# Shaping a minibinder against a bacterial NADAR protein

A proline in a surface loop marks this site on a bacterial NADAR family protein. The starting design, a 63-residue minibinder, lays two helices around it and extends its final loop toward a nearby tryptophan.

Target sequence: MNEITRFRDEYFFLSNMYPVPIEFEGVKYLCSESAYQASKCIDPKDREQFVSLDGYEAKKLSREIPWRSDWFDINLDVMCACLKDKFTRHPQLAEQLLATGDAKLIEGNTWDDQFWGVCDGVGENHLGKLLMQVRSELKEEKKNTSSNQQEI

Starting binder: QTAAEREQKQIIITMLQQISRETGRKFDFDELRKWNLQELINYLNRIRREGEEAGLIDPSAGQ

This is the structural model for those sequences.
Amino acid sequence: MNEITRFRDEYFFLSNMYPVPIEFEGVKYLCSESAYQASKCIDPKDREQFVSLDGYEAKKLSREIPWRSDWFDINLDVMCACLKDKFTRHPQLAEQLLATGDAKLIEGNTWDDQFWGVCDGVGENHLGKLLMQVRSELKEEKKNTSSNQQEI
Amino acid sequence: QTAAEREQKQIIITMLQQISRETGRKFDFDELRKWNLQELINYLNRIRREGEEAGLIDPSAGQ
Repeated sequence: MNEITRFRDEYFFLSNMYPVPIEFEGVKYLCSESAYQASKCIDPKDREQFVSLDGYEAKKLSREIPWRSDWFDINLDVMCACLKDKFTRHPQLAEQLLATGDAKLIEGNTWDDQFWGVCDGVGENHLGKLLMQVRSELKEEKKNTSSNQQEI
Repeated sequence: QTAAEREQKQIIITMLQQISRETGRKFDFDELRKWNLQELINYLNRIRREGEEAGLIDPSAGQ
């Protein structure tokens, strides 16, 4: 009731695998996962290899390349930026995210991802935390937008 | 109908093509291109869930 624990069905739009254009640092991707995985590249020119990949192929390719040495210092910031683009670039997704109200967002999984999600009740749930952060920022923008509705 | 919806539908078709190549599952793309956006989103979500449950698609994301 007060929690969303699976990013599937009506909540598929919360998944990084959701098929929607993401633009990050001047390059356009097929989903937020692909943008995230491409950011691991040492040379930004190599990110172009990811633009036609879904998130599963993007993850597979990223495992075959060397990663920038600072990756684990910036990975949360990169994911946050990708999610902000997703939910600001696509107004219908922003509306869907706002429609989750104050529900706790938890990326529940069965593949033991305890960093981004929660598996068997254990995990940091960083994806859910970032989604709730973006939701909170959208709520703040909506308050400001009420004073600007006449401009449209 | 909109350009944004058309772009999102094309992304879904691209993703299903990639799933077909990786898993061997066959799709009728001529028929799927006739579907509306919500139908395609729902279909992709179901296909991925089935592939994950069968061990054909790695569900881990954001790693």

All structures here come from modelling, and their effects on binding are predicted rather than measured. Each step mutates the incumbent, the best design so far, and is compared with it.

## Step 1: M15L and R48H

Problem: What follows from M15L in the first helix and R48H in the third?

Solution: The ranking hardly moves, so neither is kept. Leu15 retains Met15's contact with target Asp54 but loses Pro19, Leu30 and Cys31. His48 trades a hydrogen bond to the target's Met17 backbone for one to Tyr56.

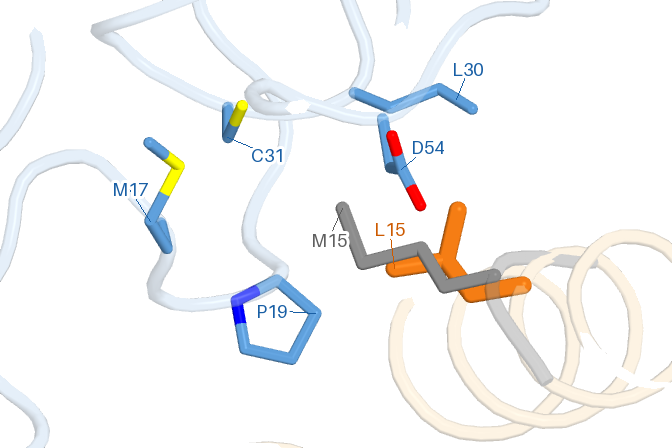
M15L beside target Pro19, Leu30, Cys31 and Asp54, with the old side chain gray, the new orange and target residues blue. Throughout, dashed lines are the polar contacts of just the one model drawn; only those that persist from model to model count as bonds in the text.

## Step 2: I57Y and A61S

Problem: How do I57Y and A61S, both in the final loop, fare?

Solution: They are predicted to strengthen binding, and both are kept. Tyr57 rests against target Tyr56, which isoleucine only grazed, and Ser61's hydroxyl bonds to target Asp113. Either could contribute.

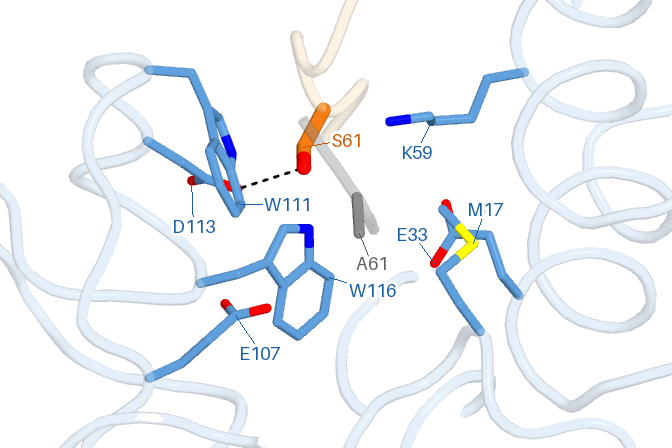
A61S near target Glu107, Trp111 and Asp113.

## Step 3: N45D

Problem: What does N45D do in the third helix?

Solution: The modelled interface improves greatly, giving a new incumbent. Like asparagine, Asp45 lies against target Phe12, but it adds a salt bridge to target Arg8, as does the binder's Glu52. That attraction apparently outweighs the like charge of target Asp9, whose backbone Asp45 hydrogen-bonds.

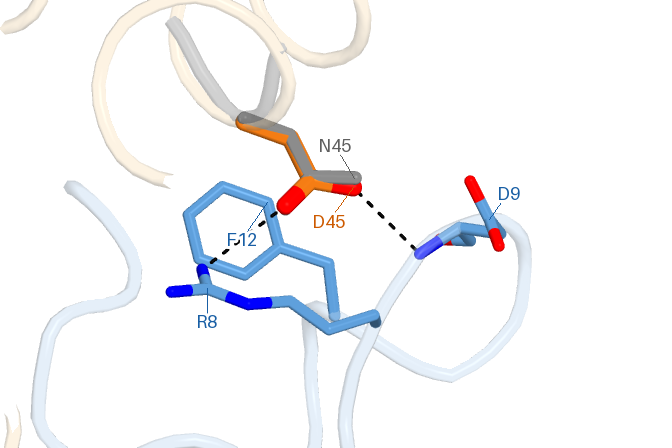
N45D with target Arg8, Asp9 and Phe12.

## Step 4: G62D and Q63R

Problem: How does the binder's tip respond to G62D and Q63R?

Solution: Predicted binding is about unchanged, and the incumbent stays. Where glycine offered backbone bonds, Asp62 pairs with target Lys40 and hydrogen-bonds to Tyr36, Trp71, Asn75 and Trp116. Arg63 forfeits glutamine's bonds to target Lys40 and Asp113, perhaps cancelling the gain.

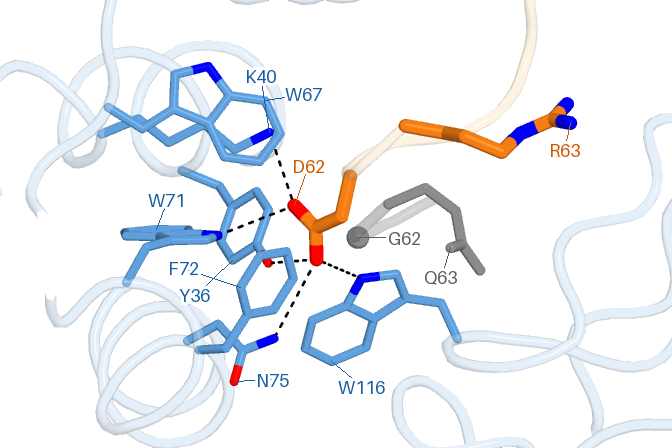
G62D and Q63R near target Tyr36, Lys40 and Trp116, with the old binder laid onto the new pose.

## Step 5: S60Y

Problem: What comes of S60Y in the loop?

Solution: It scores level with the incumbent and is dropped. Serine's hydrogen bonds to target Lys59 give way to a backbone bond to target Arg63 and ring packing against Trp111 and Asp113, seemingly an even exchange.

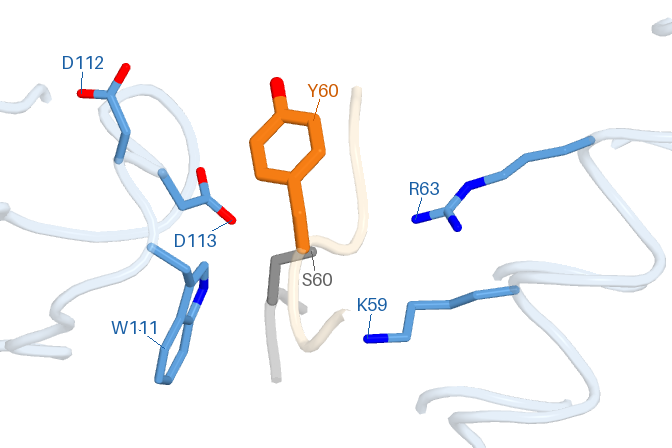
S60Y among target Lys59, Arg63, Trp111 and Asp113.

## Step 6: I41H and D58N

Problem: How do I41H in the third helix and D58N in the loop rank?

Solution: They rank far worse and are discarded. The variant cannot be placed reliably, so its contacts are unknown. Ile41 had covered target Phe12 and Tyr18, and Asp58 had paired with target Lys59 and Arg63. Losing either the hydrophobic packing or the charge could be responsible.

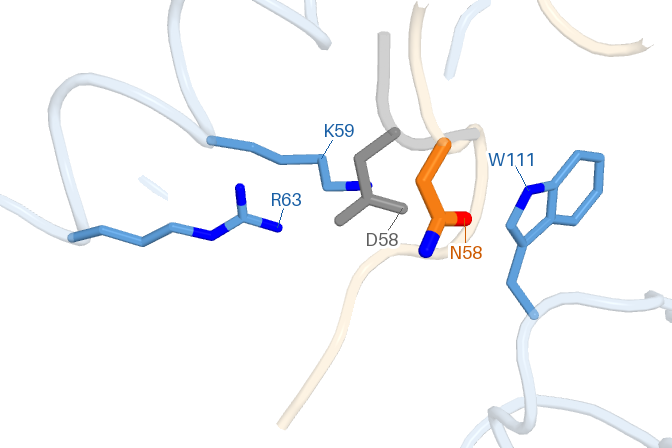
D58N with target Lys59, Arg63 and Trp111.

## Step 7: I12M and D58E

Problem: What happens with I12M in the first helix and D58E in the loop?

Solution: A much weaker binder is expected, so the incumbent stands. Met12 still meets target Pro19, but Glu58 loses the salt bridges to target Lys59 and Arg63. The longer acid may fit poorly, although methionine cannot be cleared.

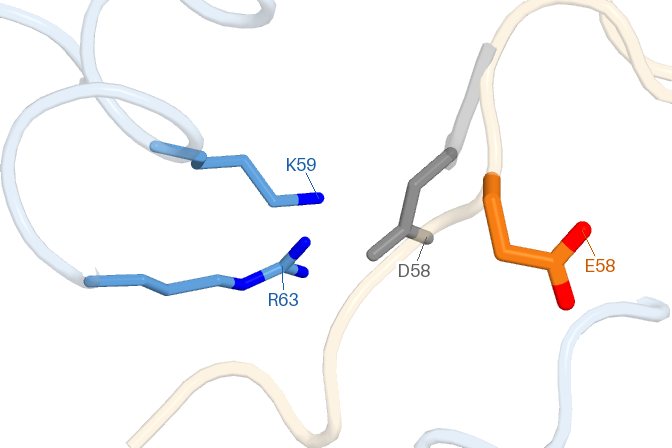
D58E beside target Lys59 and Arg63.

## Step 8: I11Y and R49K

Problem: What is the effect of I11Y in the first helix and R49K in the third?

Solution: The modelled interface deteriorates, and both are dropped. Tyr11 keeps target Val20, Pro21 and Leu30 but leaves Pro19. Lys49, shorter than arginine, loses the salt bridge to target Asp9. Either loss might matter.

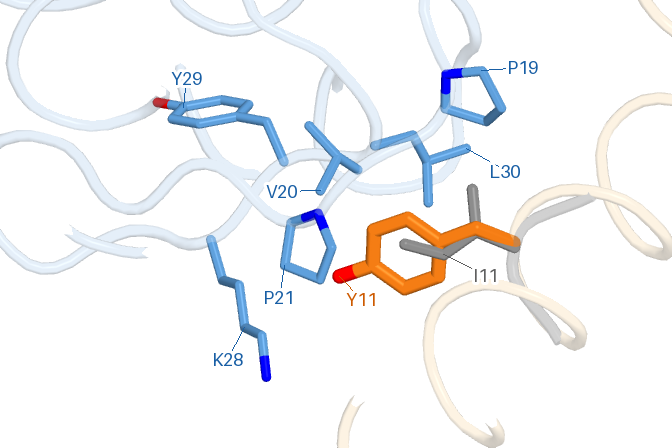
I11Y against target Pro19, Val20, Pro21 and Leu30.

## Step 9: S61N

Problem: How does the loop take S61N?

Solution: The ranking holds steady, and serine stays. In the incumbent, Ser61 now bonds to target Glu107. Asparagine instead bonds to target Gln37, Ser62 and the Lys59 backbone, suggesting that this position can switch polar partners.

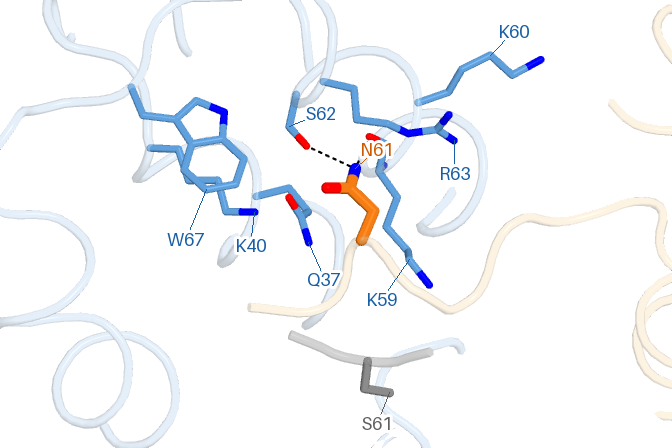
S61N near target Gln37, Lys59 and Ser62, with the old binder laid onto the new pose.

## Step 10: Y57I

Problem: What does the loop reversion Y57I do?

Solution: Predicted binding barely changes, and the incumbent remains. Isoleucine now packs against target Tyr56 as tyrosine does, so the ring seems dispensable.

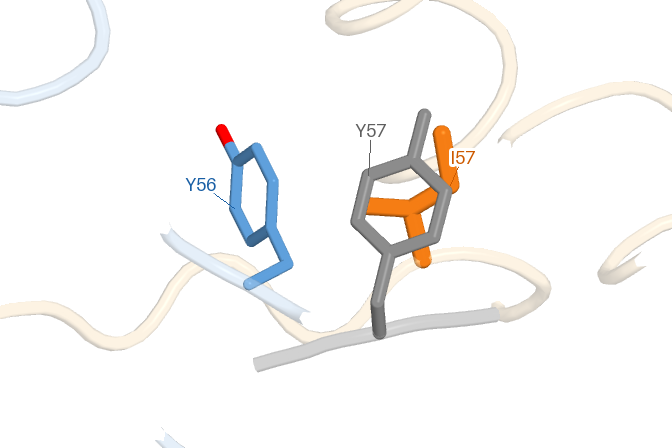
Y57I beside target Tyr56.

## Step 11: R48S and Y57I

Problem: What if R48S in the third helix accompanies Y57I?

Solution: The pair scores above the incumbent and replaces it. Ser48 gives up arginine's salt bridge to target Asp54 but hydrogen-bonds to target Arg8, and both mutated positions still touch Tyr56. Since Y57I alone is neutral, R48S probably drives the gain, putting a small hydroxyl in place of a positive charge near Arg8.

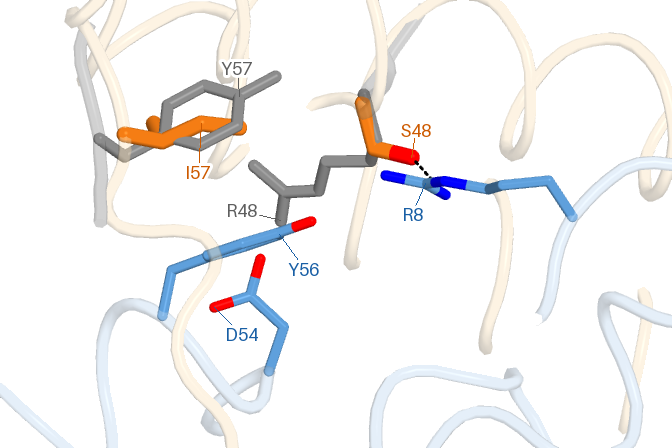
R48S and Y57I with target Arg8, Asp54 and Tyr56.

## Step 12: S48V and I57N

Problem: How do S48V and I57N fare at those same positions?

Solution: They are predicted to weaken binding sharply and are discarded. Both still touch target Tyr56, but valine cannot hydrogen-bond to target Arg8, and asparagine makes a hydrophobic contact polar. Their shares cannot be separated.

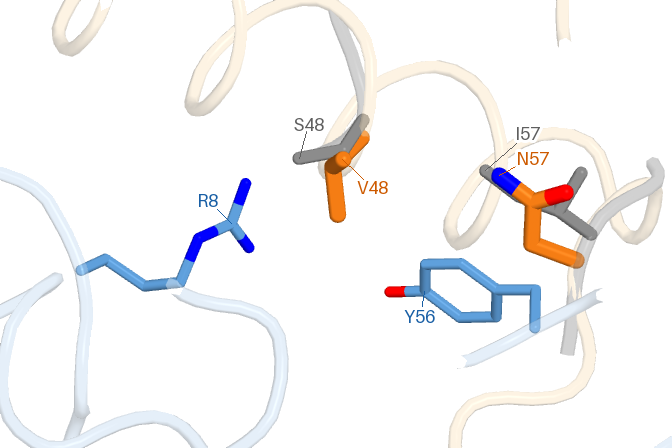
S48V and I57N near target Arg8 and Tyr56.

## Step 13: E7S and S48G

Problem: What follows from E7S in the first helix and S48G in the third?

Solution: This variant scores below the incumbent and is dropped. Ser7 loses glutamate's salt bridge to target Lys28 and only brushes Pro21. Gly48 has no side chain to hold target Arg8 or Tyr56, so both truncations are plausible causes.

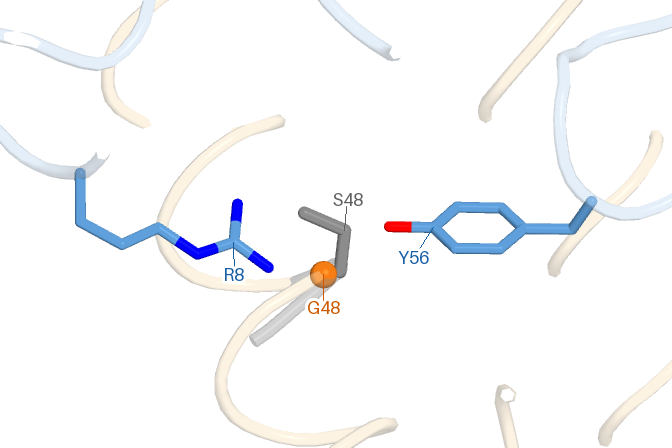
S48G beside target Arg8 and Tyr56.

## Step 14: D45N

Problem: What does the third-helix reversion D45N do?

Solution: The modelled interface deteriorates greatly, so aspartate stays. Asn45 hydrogen-bonds to target Arg8 and Asp9 and still meets Phe12, but the salt bridge disappears, along with binder Ser48's bond to Arg8. With shape nearly constant, charge is the likely explanation.

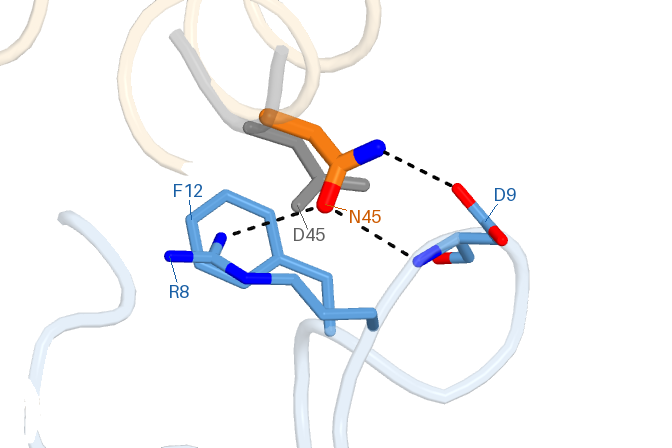
D45N with target Arg8, Asp9 and Phe12.

## Step 15: E7L and Q63D

Problem: How do E7L in the first helix and Q63D at the tip rank?

Solution: They rank worse, and neither is kept. Leu7 preserves packing against target Pro21 but cannot pair with Lys28. Asp63 exchanges bonds to target Lys40 and Asp113 for backbone bonds to Tyr36 and Trp71. The lost Lys28 bridge echoes step 13, though neither step isolates it.

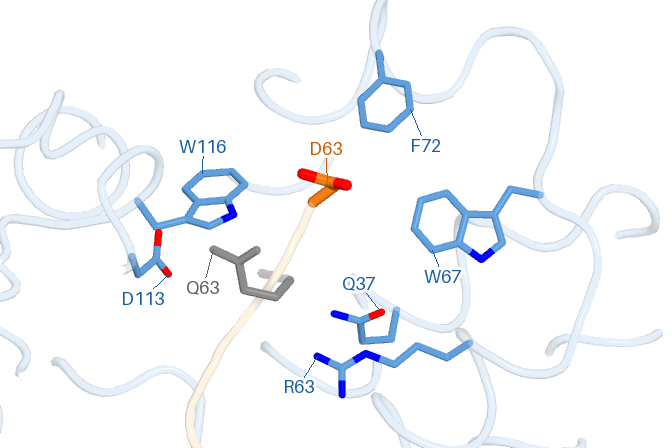
Q63D near target Trp67, Phe72 and Asp113.

## Step 16: S60Y and S61A

Problem: What do S60Y and S61A do together in the loop?

Solution: They roughly tie with the incumbent, which stays. Tyr60 loses serine's side-chain bond to target Lys59 but adds contacts with target Arg63 and Asp113. Ala61 trades target Glu107 for a backbone bond to Gln37. Neither serine appears essential.

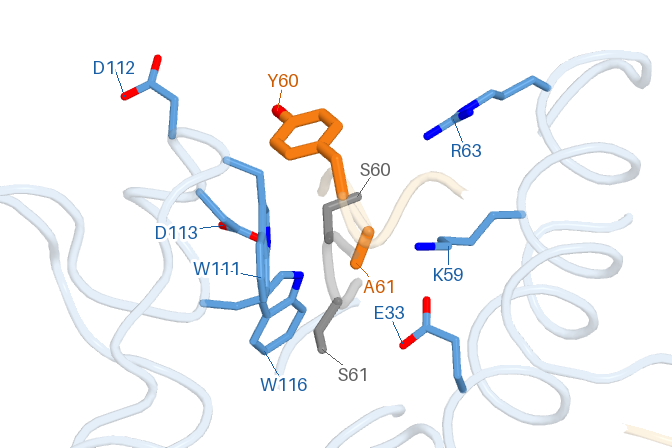
S60Y and S61A near target Lys59, Arg63, Trp111 and Asp113.

## Step 17: D45T

Problem: What comes of D45T in the third helix?

Solution: It is expected to be a far weaker binder and is discarded. Threonine touches target Asp9 and Phe12 but loses the Arg8 salt bridge and the Asp9 backbone bond. As with asparagine, the missing charge is the probable cause.

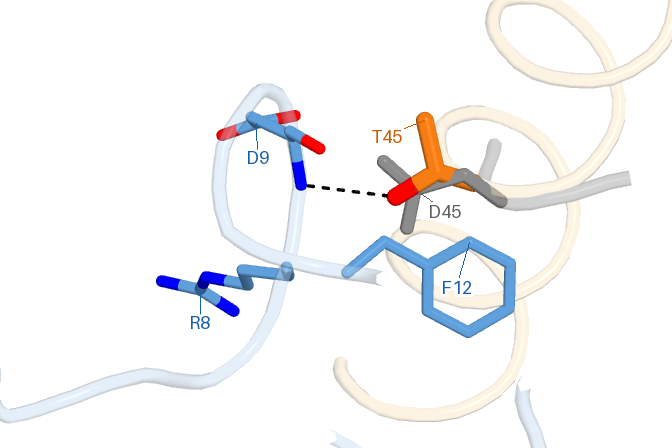
D45T with target Arg8, Asp9 and Phe12.

## The resulting design

The best design comes from step 11 and carries N45D, R48S and A61S. It ranks far better than the start, with a confidently predicted interface.

Final binder: QTAAEREQKQIIITMLQQISRETGRKFDFDELRKWNLQELINYLDRISREGEEAGLIDPSSGQ

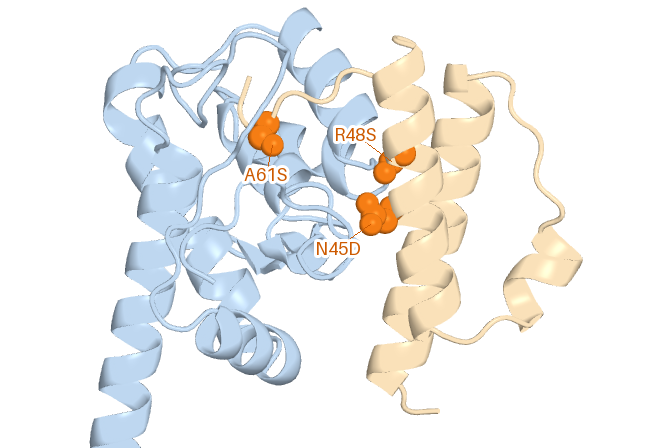
The final complex, with the target pale blue, the binder pale orange and side chains that differ from the start as orange spheres.

## What this target wants

Above all, the predictions favor aspartate at binder position 45, facing target Arg8; asparagine and threonine rank far worse. Serine at 48 and glutamate at 52 also engage that arginine.

Evidence elsewhere is less direct, coming from modelled contacts and paired mutations. It favors hydrophobic binder residues at 11, 12, 15, 41 and 44 over target Pro19, Leu30 and Phe12. It also favors keeping binder Glu7 against target Lys28, binder Arg49 against target Asp9, and binder Asp58 between target Lys59 and Arg63. Binder position 57 accepts isoleucine or tyrosine, and 60 to 63 tolerate several changes.

The predictions argue against neutralizing these salt bridges, altering the length of their side chains, or putting valine or glycine at binder position 48.